# Designing a nanobody against a KTSC domain-containing protein

A surface that mixes charged and oily side chains poses a chemical problem: covering the oily groups is favorable, but stripping water from the charges costs energy. The site considered here, a helix with neighboring loops and a short strand, offers such a mixture. It belongs to a KTSC domain-containing protein from the Rhizobium/Agrobacterium group. Every structure and outcome below is computed, and none is measured.

Target sequence: MTVKGEPRFDIRKDSGATWEIFDTTTGRTVFIAGKPYFDLPQDSADALADFMNSVGMVPDTDTLH

Starting nanobody: QVQLVESGGGLVQPGGSLRLSCAASGFTISEFHMTWVRQAPGKGPEWIAVIFANGSTQRTDSTKGRFTISRDNAKNTLYLQMTSLKPEDTALYYCAKGKNLISRRSSAYRGPGTQVTVSS

The predicted pose of the binder on its target:
Amino acid sequence: MTVKGEPRFDIRKDSGATWEIFDTTTGRTVFIAGKPYFDLPQDSADALADFMNSVGMVPDTDTLH
Amino acid sequence: QVQLVESGGGLVQPGGSLRLSCAASGFTISEFHMTWVRQAPGKGPEWIAVIFANGSTQRTDSTKGRFTISRDNAKNTLYLQMTSLKPEDTALYYCAKGKNLISRRSSAYRGPGTQVTVSS
Repeated sequence: MTVKGEPRFDIRKDSGATWEIFDTTTGRTVFIAGKPYFDLPQDSADALADFMNSVGMVPDTDTLH
Repeated sequence: QVQLVESGGGLVQPGGSLRLSCAASGFTISEFHMTWVRQAPGKGPEWIAVIFANGSTQRTDSTKGRFTISRDNAKNTLYLQMTSLKPEDTALYYCAKGKNLISRRSSAYRGPGTQVTVSS
């Protein structure tokens, strides 16, 4: 299902000069296959988020413990 | 209508080289930041390199300088030159158009990609 106005993945500036990809439904940094997506150049984060949205990726569930 | 079509992938021996091409239509590539992304099966996607509208570039450290992004504005085509290829570089490679903060629905990021397979 495609949501026109609210993509699942979006980017935000982290505490440095870099960007991270976050899950818009949880507000948390995206992990896929155990890899976090932070510390990215802005345009790279933007391109990755667009790619993730276009292929309909599902981020890792944040597991307790 | 924005369209990106990747080509130039294939099967190559370790240590080999390939040049990937990304033909763009519906927009002028020199007006946008352009990026290469790859995804191996069962892995998350990884950005490779970006060429900014002004022509400067950045690339991921993980490829140790083996991959170089470039473009030919007259042909509206983006390139990724890959050298010293390793089995770990096996992936489906996509090019991507940068966007302003408003355009989040580009279908060009969903093109077929071009498969690179590095195996002895």

Numbering runs sequentially along each chain, without an antibody scheme. Target residues are always marked as such; all others belong to the nanobody, whose variable loops are CDR1, CDR2 and CDR3. Each trial is compared with the current lead, the best design so far. Initially that is the starting nanobody, which has no reliable placement on the target.

1. Q: What happens on swapping Lys99 to Ser in CDR3, where no contacts can yet be assigned? A: The design ranks about the same, and Lys99 stays. Its placement remains uncertain, so there is no structural explanation to draw.

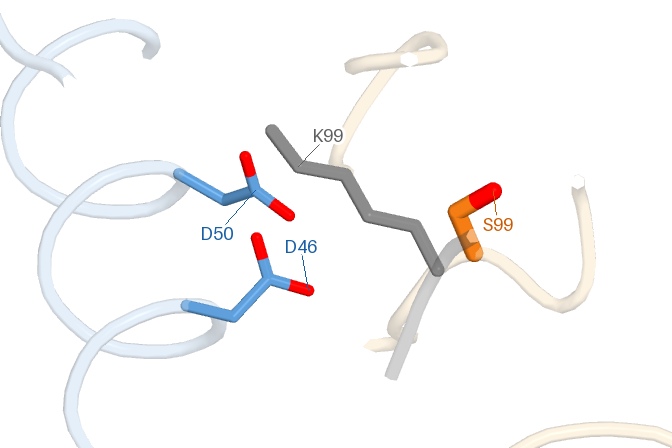
Lys99 to Ser with target Asp46 and Asp50, showing the old side chain in gray, the new in orange and target residues in blue. Here and below, any dashes link polar atoms that lie close in one sampled model; the text goes by what most predictions agree on, which may be fewer bonds.

2. Q: Phe52 in CDR2 also has no defined partner. What does swapping Phe52 to Tyr do? A: Predicted affinity increases greatly, and this becomes the current lead. The nanobody now has a defined pose, with Tyr52 resting against target Asp43 and hydrogen bonding to it. Tyrosine adds only a hydroxyl, which probably anchors the loop by donating a hydrogen bond to the carboxylate.

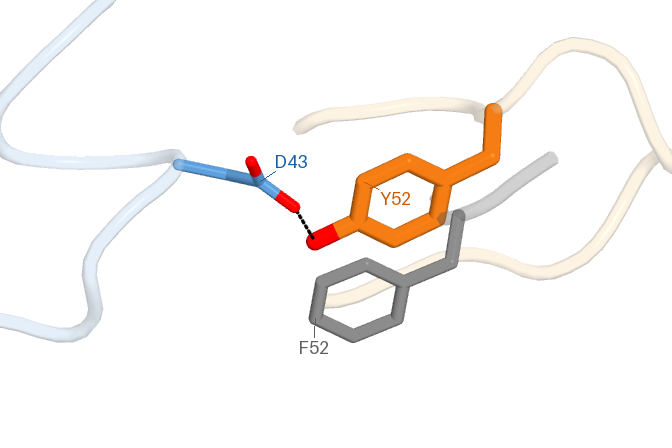
Phe52 to Tyr, with target Asp43.

3. Q: Thr35 in CDR1 lies against target Ala47 on the helix. How does Thr35 to Asp fare? A: Computed binding hardly moves, and the swap is dropped. Asp35 still meets target Ala47, while framework Pro45 loses contact with target Ile32. This position seems to tolerate another small polar side chain.

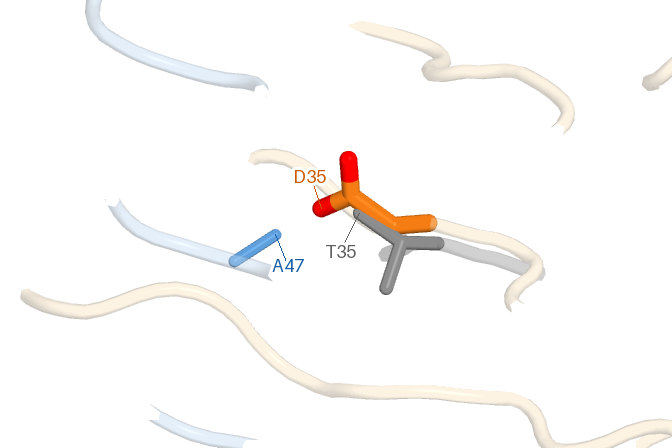
Thr35 to Asp, with target Ala47.

4. Q: Asn54 in CDR2 makes no consistent target contact. What follows from Asn54 to Ser? A: The ranking is essentially unchanged, so Asn54 remains. Serine finds no partner either, which probably explains the indifference.

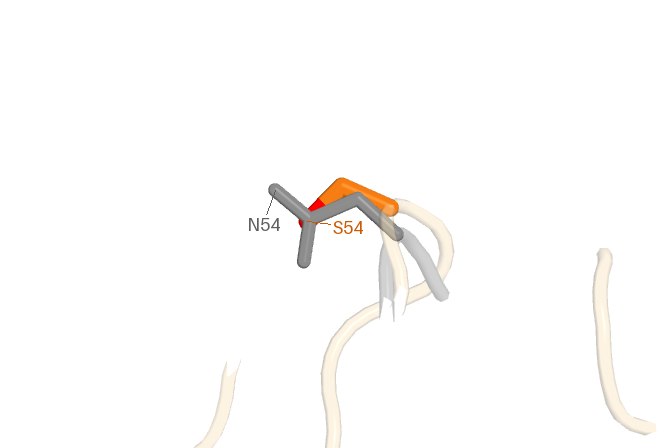
Asn54 to Ser, with no target residue near enough to draw.

5. Q: Tyr52 hydrogen bonds to target Asp43, while Gln58 in CDR2 has no regular partner. What if Tyr52 to Phe is paired with Gln58 to Leu? A: Computed binding goes down sharply, and neither swap is kept. The nanobody can no longer be placed reliably. The missing hydroxyl is the likely cause, given trial 2.

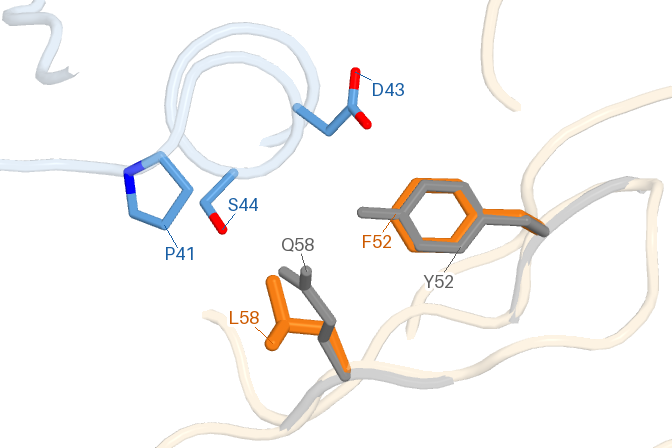
Tyr52 to Phe and Gln58 to Leu, overlaid on the earlier design's pose, with target Pro41, Asp43 and Ser44.

6. Q: Thr35 touches target Ala47, Tyr52 bonds to target Asp43, and Ser106 in CDR3 has no lasting contact. How do Thr35 to Val, Tyr52 to Thr and Ser106 to Asp combine? A: The variant ranks far worse and is discarded. No dependable pose remains. Threonine may be too short to put its hydroxyl where tyrosine does, and the acidic target may repel Asp106, but these effects cannot be separated.

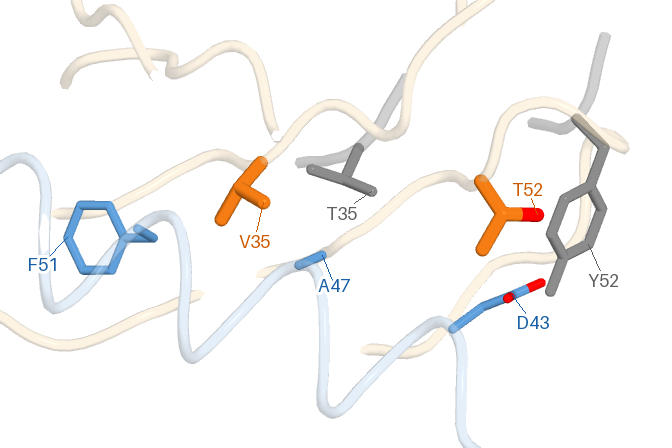
Thr35 to Val and Tyr52 to Thr, with target Asp43, Ala47 and Phe51.

7. Q: What does Gln58 to Leu do alone, replacing a residue with no regular partner? A: Predicted affinity holds roughly level, and Gln58 stays. Leu58 reaches target Pro41, without evident benefit. This points to Tyr52 to Phe as the damaging swap in trial 5.

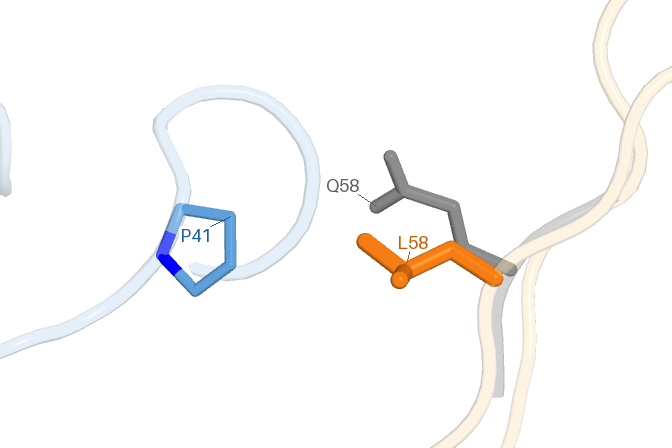
Gln58 to Leu, with target Pro41.

8. Q: His33 in CDR1 does not consistently touch the target. What comes of His33 to Phe? A: The swap is computed to be unfavorable and is left behind. Phe33 presses against target Asp43, and Arg104 in CDR3 gains a salt bridge to target Asp46. A large nonpolar ring may deprive the carboxylate of water at a cost that outweighs these contacts.

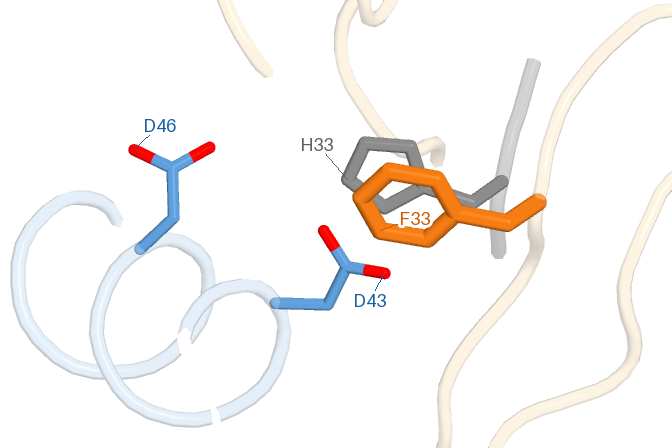
His33 to Phe, with target Asp43 and Asp46.

9. Q: With His33 unpartnered and Tyr52 bonded to target Asp43, what do His33 to Ala and Tyr52 to Phe produce? A: The modelled interface deteriorates, so the current lead stands. Both new residues touch target Asp43, but the hydrogen bond disappears, as does the contact between Pro45 and target Ile32. The lost hydroxyl is again the likelier cause; Ala33 need not be harmful itself.

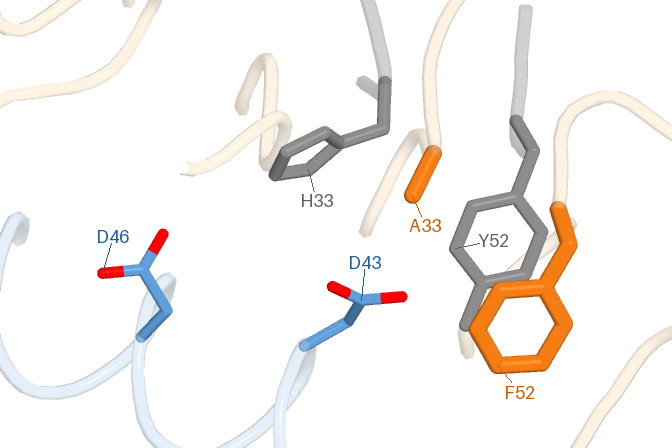
Tyr52 to Phe and His33 to Ala, with target Asp43 and Asp46.

10. Q: Neither Leu101 nor Ile102 in CDR3 has a persistent target contact. What is the effect of Leu101 to Arg with Ile102 to Arg? A: Computed binding goes up, and both swaps enter the current lead. Neither arginine settles on a partner, so direct contacts do not explain the gain. Longer-range attraction to the acidic target is one possibility.

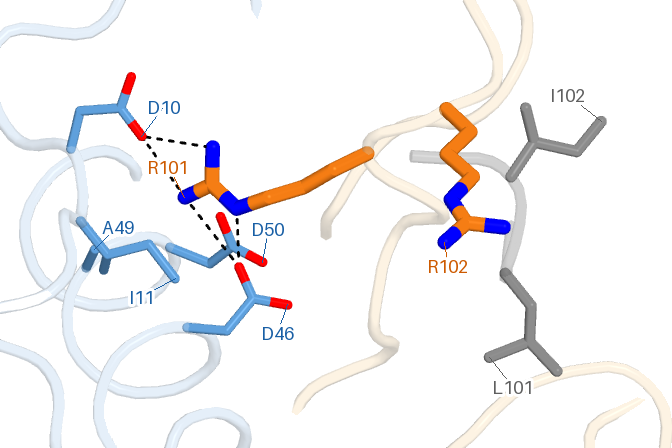
Leu101 to Arg and Ile102 to Arg, with the old binder overlaid on the new pose and target Asp10, Ile11, Asp46, Ala49 and Asp50.

11. Q: Tyr52 bonds to target Asp43, Lys99 lies against target Asp50 in a salt bridge, and Arg101 has no fixed partner. How do Tyr52 to Phe, Lys99 to Ser and Arg101 to Lys fare? A: Predicted affinity decreases steeply, and none is retained. The pose shifts, Phe52 touches target Asp43 without a hydrogen bond, and neither Ser99 nor Lys101 holds a contact. Losing polar links at separate points on the helix plausibly loosens the interface, though each swap's share is unknown.

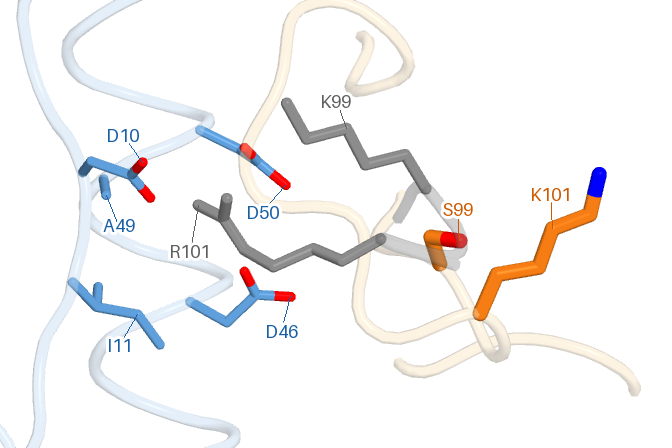
Lys99 to Ser and Arg101 to Lys, with target Asp10, Ile11, Asp46, Ala49 and Asp50.

12. Q: Tyr52 engages target Asp43, whereas Thr57 in CDR2 and Arg102 lack regular partners. What about Tyr52 to Phe, Thr57 to Ile and Arg102 to Pro? A: The combination is computed to be strongly unfavorable and is set aside. Its placement becomes uncertain. Hydroxyl loss fits the earlier pattern, while proline may contribute by removing a charge and constraining CDR3.

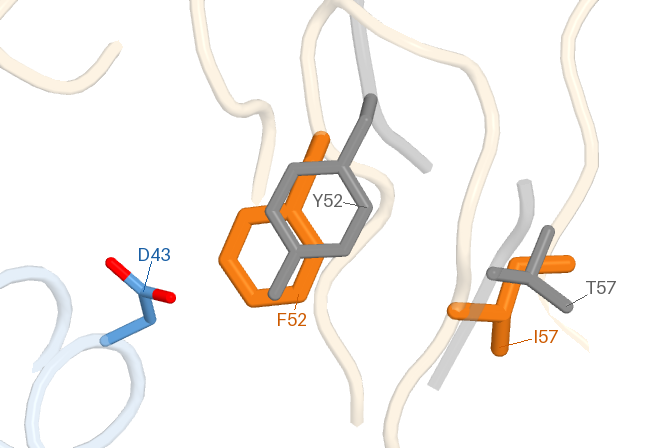
Tyr52 to Phe and Thr57 to Ile, with target Asp43.

13. Q: His33 and Ser106 both lack lasting contacts. What results from His33 to Lys with Ser106 to Gly? A: The modelled interface improves, and both swaps are carried forward. In a shifted pose, Lys33 forms salt bridges with target Asp43 and Asp46, and Gly106 grazes target Met1. Arg104 gains contact with target Pro7 and Asp10, forming a salt bridge to the latter. Lysine probably suits these carboxylates better than phenylalanine does, although glycine's flexibility could also help by letting CDR3 rearrange.

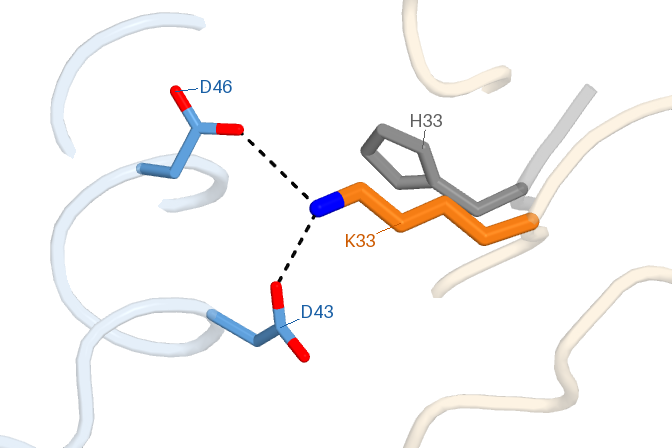
His33 to Lys, with target Asp43 and Asp46.

14. Q: Arg104 touches target Pro7 and forms salt bridges with target Asp10, Asp46 and Asp50; Ala108 in CDR3 meets target Asp50; Arg102 remains unpartnered. What follows from Arg102 to Leu, Arg104 to Tyr and Ala108 to Tyr? A: The variant ranks about level with the current lead, which stays. Leu102 and Tyr104 hold no contacts, and Thr35 leaves target Ala47, but Tyr108 spreads across target Asp50, Phe51 and Ser54. That broader packing may offset the lost salt bridges, or those bridges may contribute less than they appear to.

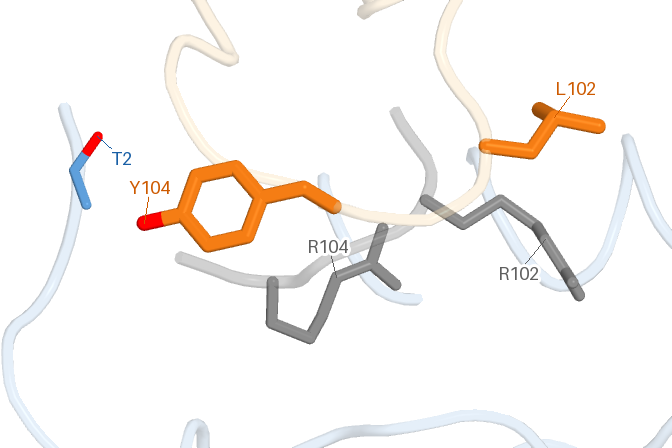
Arg104 to Tyr and Arg102 to Leu, with the old binder overlaid on the new pose and target Thr2.

15. Q: Lys99 forms a salt bridge with target Asp50, while Ile29 in CDR1 and Ala53 in CDR2 have no consistent contacts. What do Ile29 to Phe, Ala53 to Pro and Lys99 to Ser do together? A: Predicted affinity increases, and all three join the current lead. Ser99 hydrogen bonds to target Asp50, with backbone as well as side-chain bonding. Trp47 gains packing against target Asp43 and Ala47, and Val50 against target Asp43, while Arg110 releases target Ser54. Phe29 and Pro53 find no partners but may reshape their loops. Ser99 makes no such bonds in trial 11 and brings no gain in trial 1, so any benefit from it probably depends on its surroundings.

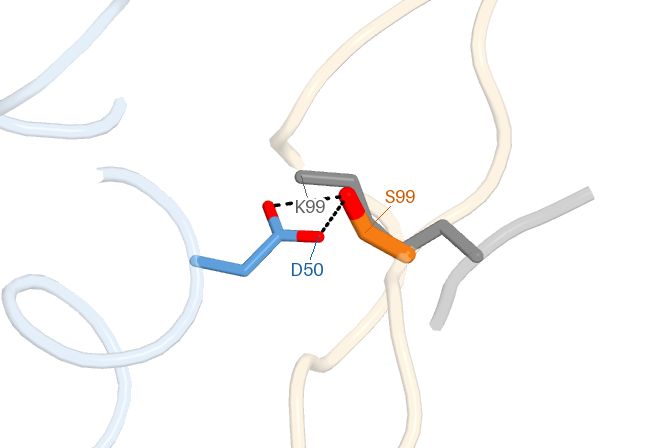
Lys99 to Ser, with the old binder overlaid on the new pose and target Asp50.

16. Q: Tyr52 bonds to target Asp43, and Ala108 rests on target Asp50. How does Tyr52 to Phe with Ala108 to Gly compare? A: It ranks worse and is not adopted. Phe52 keeps its contact without the hydrogen bond, and Gly108 only brushes target Asp50 and Ser54. The packing just gained by Trp47 and Val50 disappears, although Lys33 recovers a salt bridge to target Asp43 that is absent from the current lead. Removing the hydroxyl and methyl probably loosens the fit along the helix.

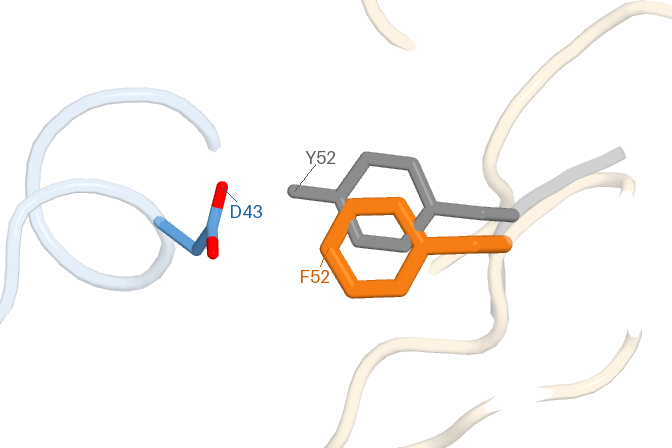
Tyr52 to Phe, with target Asp43.

17. Q: Starting from those same contacts with target Asp43 and Asp50, what do Tyr52 to Arg and Ala108 to Tyr give? A: Computed binding is about the same, and the current lead is kept. Arg52 and Lys33 form salt bridges with target Asp43, Tyr108 covers target Asp50, Phe51 and Ser54, and Arg110 hydrogen bonds to target Ser54. Meanwhile Trp47 leaves target Asp43 and Ala47, and the backbone bond between Ser99 and target Asp50 is lost. Arginine may replace tyrosine as a partner for the carboxylate, though Tyr108 could be masking a cost.

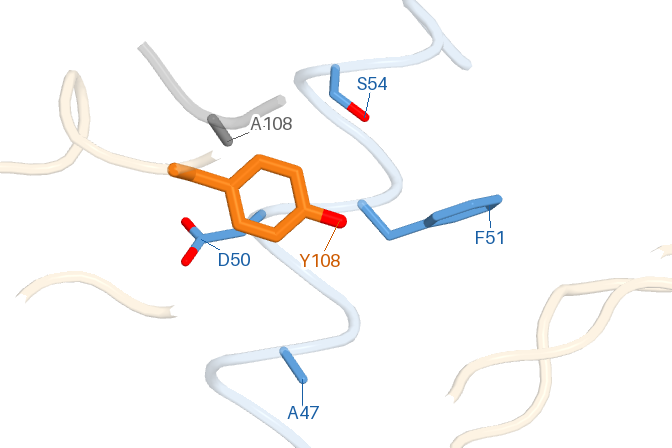
Ala108 to Tyr, with target Ala47, Asp50, Phe51 and Ser54.

The best design overall comes from trial 15. It carries Ile29 to Phe, His33 to Lys, Phe52 to Tyr, Ala53 to Pro, Lys99 to Ser, Leu101 to Arg, Ile102 to Arg and Ser106 to Gly. It ranks far better than the start, and its interface is predicted with confidence.

Final nanobody: QVQLVESGGGLVQPGGSLRLSCAASGFTFSEFKMTWVRQAPGKGPEWIAVIYPNGSTQRTDSTKGRFTISRDNAKNTLYLQMTSLKPEDTALYYCAKGSNRRSRRGSAYRGPGTQVTVSS

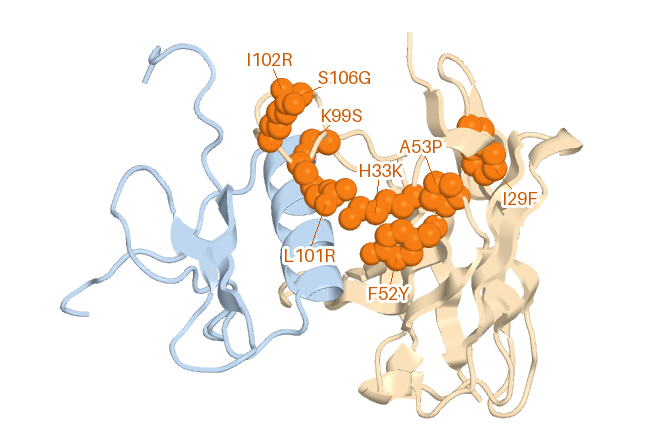
The final complex, with the target pale blue, the binder pale orange and side chains that differ from the start as orange spheres.

For this target, the predictions favor hydrogen bond donors and positive charges facing the helix's aspartates. The clearest case is Tyr52, whose hydroxyl reaches target Asp43; arginine is a possible alternative, seen only alongside Tyr108. Lys33 pairs with target Asp46, and Ser99 bonds to target Asp50, though neither is shown to help alone. Arg104 bridges target Asp10, Asp46 and Asp50 but appears replaceable when Tyr108 supplies broader packing than Ala108. Arg101 and Arg102 are favored together despite lacking fixed partners.

The framework covers the hydrophobic part of the site. Pro45 nestles among target Ile32, Tyr37, Leu48, Phe51, Met52 and Met57. Val37, Tyr94 and Arg110 also meet target Phe51, and Trp47 lies along target Asp43, Ser44, Ala47 and Leu48. No trial varies these positions, so the case for keeping them rests on modelled contacts alone.

The predictions argue against phenylalanine at binder positions 52 and 33, where it meets a carboxylate without offering a hydrogen bond. They favor a binder that keeps its nonpolar framework against the oily patch and gives the covered aspartates polar partners long enough to reach them.